# Substitutions in a minibinder against precorrin-2 dehydrogenase

The target is precorrin-2 dehydrogenase from Clostridiaceae, an enzyme of tetrapyrrole biosynthesis. Its site combines charged and nonpolar helical surfaces with a neighboring strand and loop.

Target sequence: MKKYYPIMIDLEDKCCTIIGGGKVAERKAISLLEYKAKVRIVGPRLTSILAKLAEDKQILWVSRPYQWGDLDNSCLVYVATNDSDVNRLCYQEARQRGVPINIVDSPHLCDFIVPASIQRGDLSVMVSTNGKSPMLSRRIREELEKRYGQEYEEFVDLLGELRERVLNEIEDIEKRRQIFEAVVYSDILQQHSEGESKSLREKIEEIYKRMR

Starting binder, 69 residues: GYLDDDDDPGARRYVRALKRLVKLDKEGKFDEAFIERVEKEDGVMAKIYAYLARFYAEDPEFREEIRRR

Computed backbone of the complex, before any changes:
């Protein structure tokens, strides 16, 4: 099993190429579109959803089988076909170009994977066992979903707002740290989830006013 | 194909959206008013979810495939 280096990659406006137009390609394309990638799909056929997206110009469809050269200008590549000859050629082109490639169901040919993760707005938590136990990764992800509830989305947004205020209004670096610490290590999230009447914003404001 | 609970975050949201359509349909809450409400949302992801709802309503093969999950 390969050891994958954990990174967060910015795909906005980057070309991401998918070889194949089936249901696996569809799921990959929709995920990439959520991260605002420029999605290009190469394949003779598309699912109904992918065809509609191409018609609406949300993806670029190259309506033919893969040909050498189709990985050009790609930030990353997915290969989602059942054709082992296509898979082999895509792997060789990726090696020549130095573009990261993921060939579905062929882990020994992949340069990257997408780990199990949870998202709460801008908070992300990822879980990987490098393929040794996808079931354990899923179990841990499910536990994290319960531990880090939806209230974290608002909390992280409010922490971002607090950061801007503190940096603009407080000059003393140690005081800034103390304010961030008081909010982040407080129990206001626990109090909120237990049905407190005050909003998270109100609780953060009380701490800030006390400490500013 | 097979709809499963893939742990890729975008794929998980997509599969969850499909399962929600089936749940709404079984509960009698999937109707033209629901579809029109989804269709008025802005953005590429909203367009995707609107297409899913329309295909679910209008394409028996798509609907049957999703229900098998």
């Amino acid at each position: 099993m390969k050891k994958y280096y954990p990174i967060m990659i910015d795909l906005e406006d980057k070309c991401c190429t998918i070889i194949g137009g089936g249901k696996v390609a569809e799921r990959k394309a929709i995920s990439l579109l959520e991260y605002k990638a420029k999605v290009r799909i190469v394949g003779p056929r598309l699912t109904s959803i992918l065809a509609k997206l191409a018609e609406d110009k949300q993806i670029l469809w190259v309506s033919r089988p893969y040909q050498w050269g189709d990985l050009d200008n790609s930030c990353l590549v997915y290969v989602a076909t059942n054709d082992s000859d296509v898979n082999r050629l895509c792997y060789q082109e990726a090696r020549q170009r130095g573009v990261p490639i993921n060939i579905v169901d062929s882990p020994h040919l992949c340069d990257f994977i997408v780990p199990a993760s949870i998202q709460r707005g801008d908070l992300s938590v990822m879980v990987s066992t490098n393929g040794k136990s996808p079931m354990l990764s899923r179990r841990i992800r499910e536990e994290l979903e319960k531990r880090y509830g939806q209230e974290y989305e608002e909390f992280v947004d409010l922490l971002g707002e607090l950061r801007e205020r503190v940096l603009n209004e407080i000059e003393d670096i140690e005081k800034r740290r103390q304010i961030f610490e008081a909010v982040v290590y407080s129990d206001i999230l626990q109090q909120h989830s237990e049905g407190e009447s005050k909003s998270l914003r109100e609780k953060i404001e009380e701490i800030y006013k006390r400490m500013r | 194909g097979y709809l499963d609970d893939d742990d890729d975050p975008g794929a998980r949201r997509y599969v969850r959206a499909l399962k929600r359509l089936v749940k709404l349909d079984k509960e009698g809450k999937f109707d033209e008013a629901f579809i029109e409400r989804v269709e008025k949302e802005d953005g590429v992801m909203a367009k995707i979810y609107a297409y899913l709802a329309r295909f679910y309503a209008e394409d028996p093969e798509f609907r049957e495939e999703i229900r098998r999950r």

All structures and outcomes here are model predictions, so experiments might show something different. Each design is compared with the current lead, initially the starting binder. Residues belong to the binder unless assigned to the target.

## Helix 3 and the target's helices

The first design has glycine in place of Asp8, histidine in place of Met45, glutamine in place of Tyr51 and valine in place of Phe55. Asp8 hydrogen-bonds to target Ser31, Met45 rests against target Glu34, and the two rings cover target Ser48, Ile49, Lys52, Leu53 and Asp56. Predicted binding is reduced. No reliable complex emerges; lost aromatic packing is one possible cause.

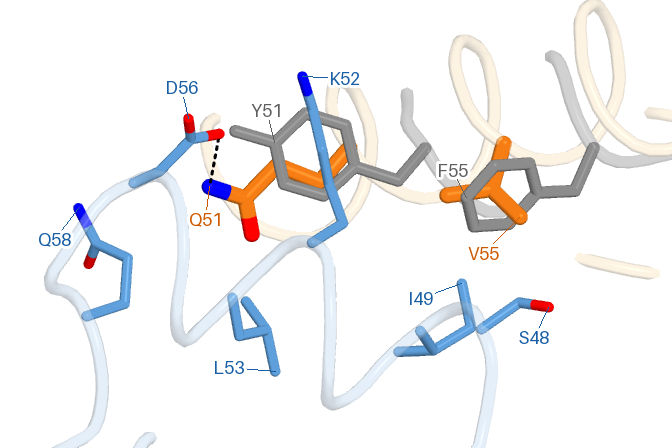
Glutamine in place of Tyr51 and valine in place of Phe55 near target Ile49, Lys52 and Leu53, with old side chains gray, new ones orange and target residues blue. In every panel, a dashed line is a polar contact in that particular model; the text follows the consensus of the predictions, so the two can differ.

The next design puts arginine in place of Met45, beside target Glu34, and phenylalanine in place of Tyr49, which has no lasting target contact. The calculation strongly favors it, making it the current lead. Arg45 keeps the packing and adds a salt bridge to target Glu34, while Val44 gains contact with target Glu34 and Lys36. A long side chain ending in a complementary charge probably explains the gain, though Phe49 may contribute.

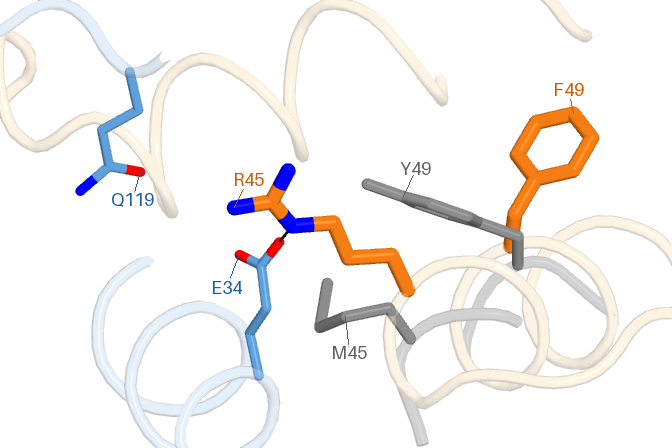
Arginine in place of Met45 and phenylalanine in place of Tyr49, with target Glu34 and Gln119 and the old binder overlaid on the new pose.

## The N-terminal loop and helix 1

Arginine in place of Gly1 accompanies glutamate in place of Arg12. The Gly1 backbone hydrogen-bonds to target Asp105, and Arg12 pairs with target Glu145 while lying against the like-charged target Arg141. Predicted affinity is much lower. Glu12 pairs with target Arg141, but the binder shifts and Asp7 loses its own bridge to that residue, suggesting that the two acids compete.

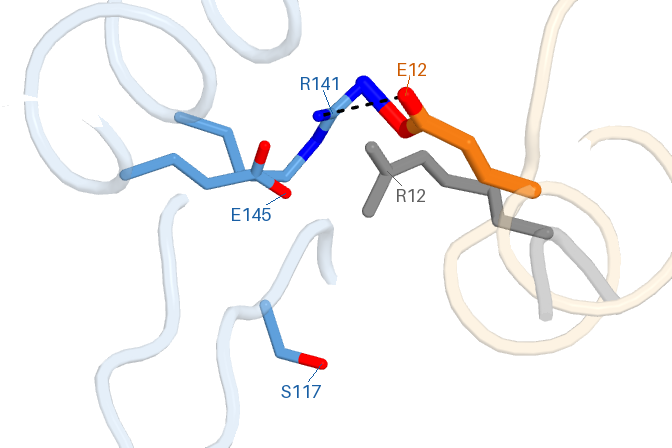
Glutamate in place of Arg12, with target Ser117, Arg141 and Glu145.

Another design has glutamine in place of Arg12, the partner of target Glu145, and tryptophan in place of Glu65, which grazes target Lys23 and Ser48. It comes out far behind in the prediction. The binder cannot be placed with confidence, and either the lost charges or the bulky indole could be responsible.

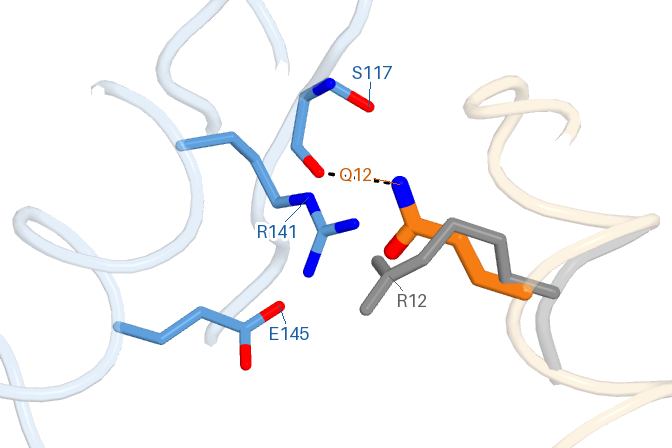
Glutamine in place of Arg12, near target Arg141 and Glu145.

Glutamate in place of Asp6 is combined with arginine in place of Ala11, glutamate in place of Arg12 and glycine in place of Val15. Asp6 forms a salt bridge with target Arg27, which Ala11 and Val15 lightly touch, and Arg12 pairs with target Glu145. The calculation strongly disfavors this set and yields no dependable arrangement. Charge reversal, crowding near target Arg27 and a helix loosened by glycine are all plausible causes.

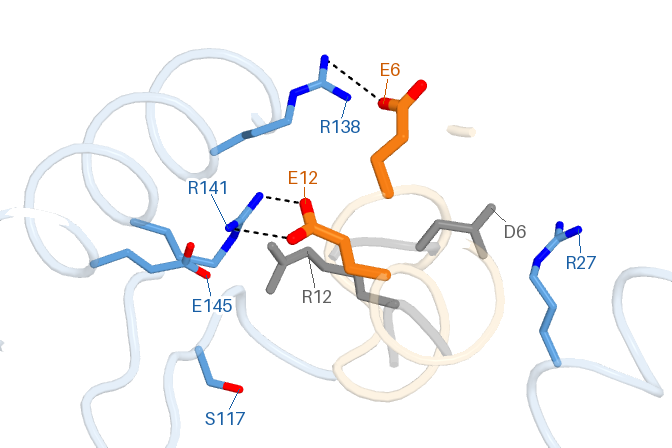
Glutamate in place of both Asp6 and Arg12, with target Arg27, Arg141 and Glu145.

Next come alanine in place of both Pro9 and Arg12, lysine in place of Arg13 and aspartate in place of Glu65. Pro9 and Arg13 contact target Gln119, Arg12 and Arg13 pair with target Glu145 and Glu34 respectively, and Glu65 skims target Lys23. Predicted binding is greatly reduced. The binder moves, leaving positions 12, 13 and 65 without steady partners, so the arginines may help anchor helix 1.

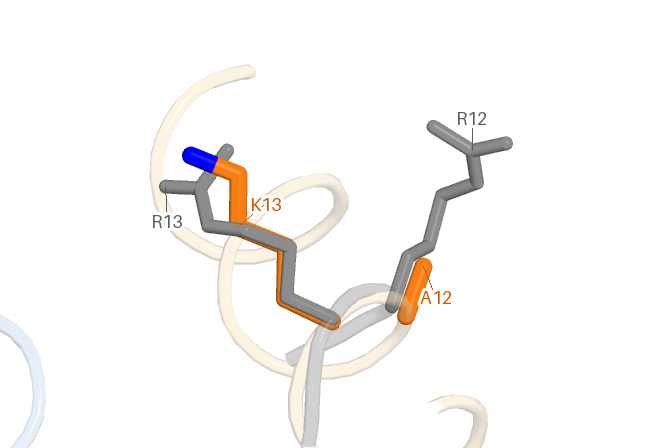
Alanine in place of Arg12 and lysine in place of Arg13, with the old binder overlaid on the new pose.

Lysine in place of Asp8 comes with tryptophan in place of Arg13. Asp8 contacts target Ser31 and Val114, and Arg13 engages target Glu34 and Gln119. Predicted affinity is far lower. In a shifted complex, Trp13 lies against target Ile30 and hydrogen-bonds to target Glu34, while Lys8 finds no partner. The new packing apparently cannot repay the lost polar interactions.

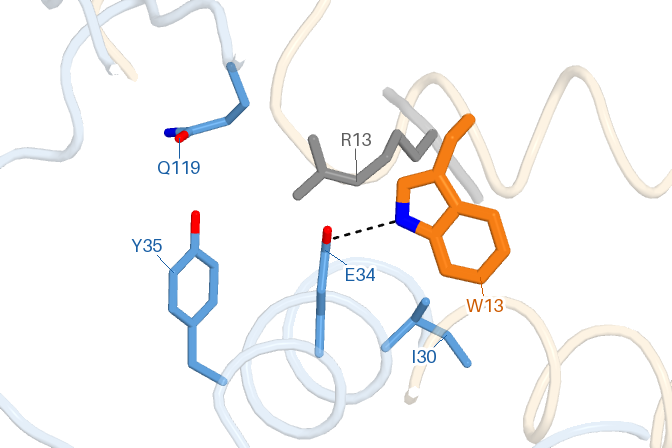
Tryptophan in place of Arg13, with target Ile30, Glu34 and Gln119.

## Helices 3 and 4 and the interface rim

One design puts histidine in place of Asp5, which brushes target Lys28, and tyrosine in place of Phe62, which sits on target Ile49. Predicted binding is essentially unchanged, and neither substitution is kept. His5 makes only glancing contacts, and Tyr62 covers target Ser48 as well as Ile49, suggesting some tolerance at both positions.

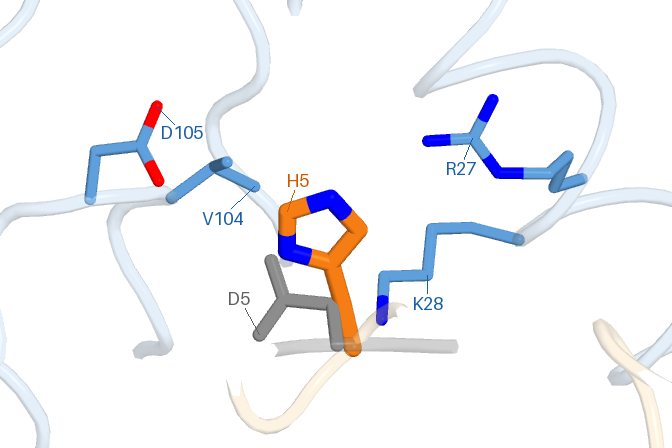
Histidine in place of Asp5, with target Arg27, Lys28, Val104 and Asp105.

Tyrosine in place of both Asp5 and Phe62 is then joined by glutamate in place of Arg45 and arginine in place of Tyr51. Arg45 pairs with target Glu34, and Tyr51 lies across target Ile49, Lys52, Leu53 and Asp56. The design is heavily disfavored by the calculation. No trustworthy structure results, but repulsion is a reasonable inference: Glu45 would face target Glu34, and Arg51 would adjoin target Lys52.

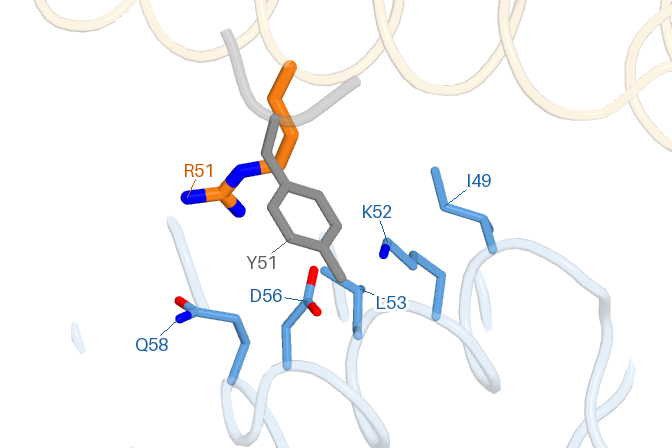
Arginine in place of Tyr51, with target Ile49, Lys52, Leu53 and Asp56.

The following design has isoleucine in place of Leu52, which contacts target Ile49, and aspartate in place of Glu65, which only just reaches target Lys23 and Ser48. Predicted affinity is higher, and both substitutions enter the current lead. Ile52 retains the packing, while Asp65 forms a salt bridge with target Lys23. The shorter acid may be better placed in this pose, although its effect is not isolated.

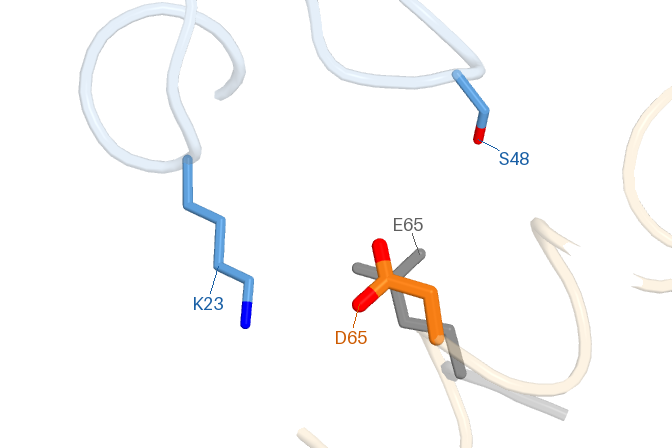
Aspartate in place of Glu65, with target Lys23 and Ser48.

Phenylalanine in place of Tyr51 is paired with valine in place of Ile66. Tyr51 hydrogen-bonds to target Asp56 and the backbone of target Lys52 and Leu53; Ile66 has no stable target contact. The design comes out about level in the prediction and is not carried forward. Phe51 packs against target Ile49, Lys52 and Leu53 without those hydrogen bonds, implying that the ring matters more than the hydroxyl.

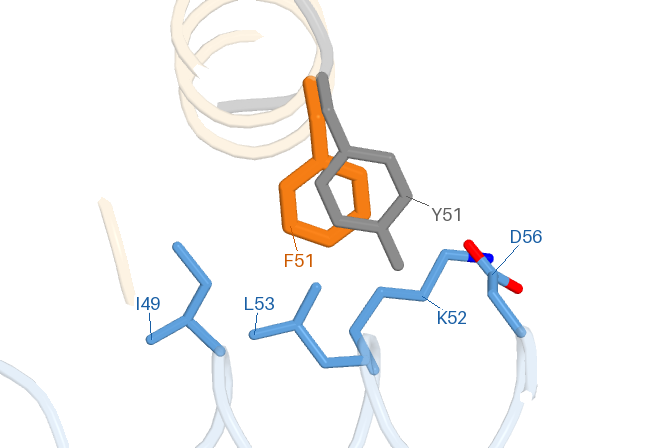
Phenylalanine in place of Tyr51, with target Ile49, Lys52, Leu53 and Asp56.

## The target's strand and neighboring helices

Lysine in place of Arg12 and valine in place of Ile52 alter residues that contact target Glu145 and Ile49, respectively. Predicted affinity is about the same, so the current lead stands. Val52 preserves its contact, while Lys12 stays near target Arg141 without bridging to target Glu145. Every design lacking a basic residue here fares much worse, albeit with other substitutions, so positive charge may matter more than that particular bridge.

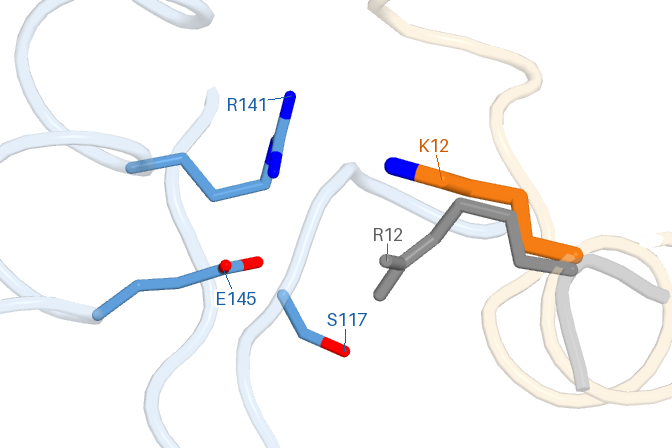
Lysine in place of Arg12, with target Ser117, Arg141 and Glu145.

Serine in place of Gly1 and lysine in place of Asp4 accompany asparagine in place of Asp7 and phenylalanine in place of Tyr51. Gly1 and Asp4 now lack steady contacts, Asp7 rests on target Ala116, and Tyr51 bonds to target Lys52, Leu53 and Asp56. Predicted binding is improved, and this becomes the current lead. Asn7 hydrogen-bonds to the backbone of target Val114 and packs along target Val114, Pro115 and Ala116, while Arg13 gains a hydrogen bond to target Tyr35. The amide, which unlike aspartate can donate a hydrogen bond, is the likeliest contributor, since Ser1 and Lys4 remain unengaged and Phe51 appears neutral in its earlier pairing.

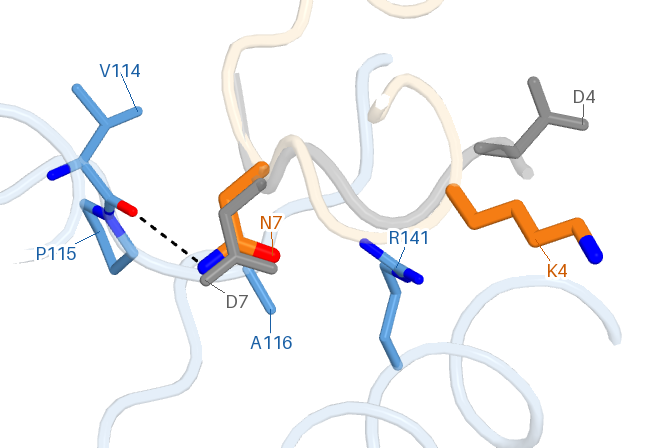
Asparagine in place of Asp7 and lysine in place of Asp4, with target Val114, Pro115 and Ala116.

Aspartate in place of Asn7 comes with alanine in place of Val22, arginine in place of binder Lys23 and histidine in place of Phe55. Asn7 bonds to target Val114, Phe55 covers target Ser48, Ile49 and Lys52, and the other two have no regular target partner. The design comes out behind in the prediction. Asp7 retains only target Ala116, and His55 hydrogen-bonds to target Ser48 but leaves target Lys52. This fits a preference for asparagine, though the more polar ring may also cost something.

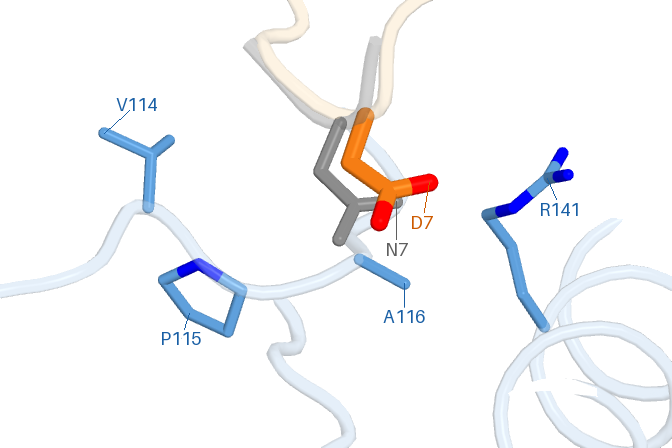
Aspartate in place of Asn7, with target Val114, Pro115 and Ala116.

Leucine in place of Tyr14 is combined with tyrosine in place of Arg45. Tyr14 hydrogen-bonds to target Glu26 and spans target Glu26, Arg27 and Ile30, while Arg45 pairs with target Glu34. Predicted binding is sharply reduced. Leu14 reaches only target Ile30, and Tyr45 touches target Glu34 without a salt bridge; either loss could explain the drop.

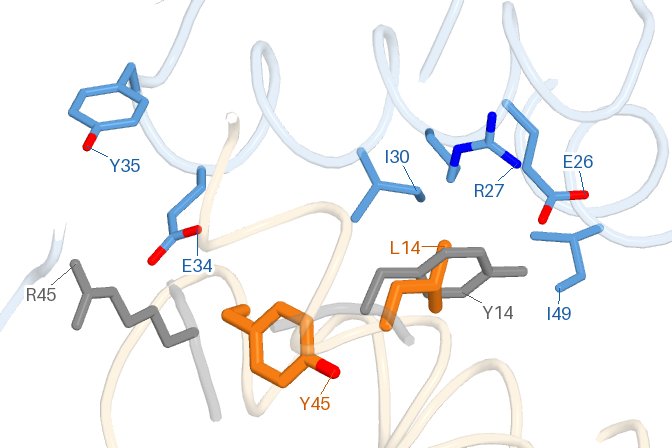
Leucine in place of Tyr14 and tyrosine in place of Arg45, with target Glu26, Arg27, Ile30 and Glu34.

## The whole interface

The best design carries Ser1, Lys4, Asn7, Arg45, Phe49, Phe51, Ile52 and Asp65. Its interface is confidently modelled, and its predicted affinity is far higher than that of the starting binder.

Final sequence: SYLKDDNDPGARRYVRALKRLVKLDKEGKFDEAFIERVEKEDGVRAKIFAFIARFYAEDPEFREDIRRR

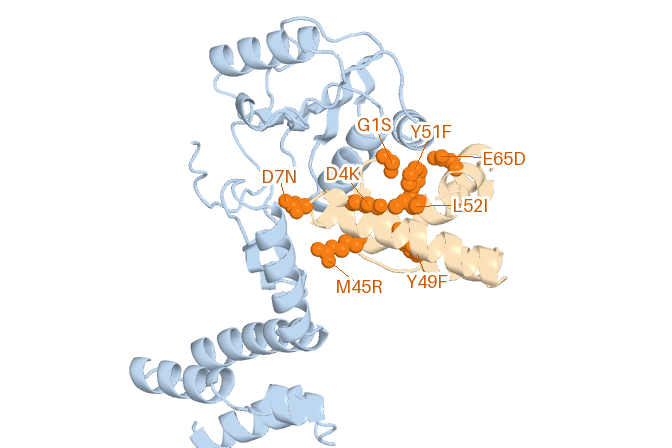
The final complex, with the target pale blue, the binder pale orange and side chains that differ from the start as orange spheres.

The predictions favor complementary charges around aromatic packing, although every substitution is assessed alongside others. Arginines at positions 13 and 45 meet target Glu34, Asp6 meets target Arg27 and Lys28, and Asp65 meets target Lys23. Position 12 accepts arginine or lysine. Tyr14 covers target Glu26, Arg27 and Ile30, while rings at 51, 55 and 62 surround target Ile49, with phenylalanine preferred at 55 and tyrosine also tolerated at the other two. Position 52 takes a branched aliphatic side chain. In the loop, the favored design uses Asn7 to hydrogen-bond to the backbone of target Val114 and Asp8 to reach target Ser31.

The calculation disfavors designs that remove positive charge from position 12, replace Arg13, put glutamate or tyrosine in place of Arg45, give up Asp8, or exchange the rings at 14, 51 and 55 for nonaromatic side chains.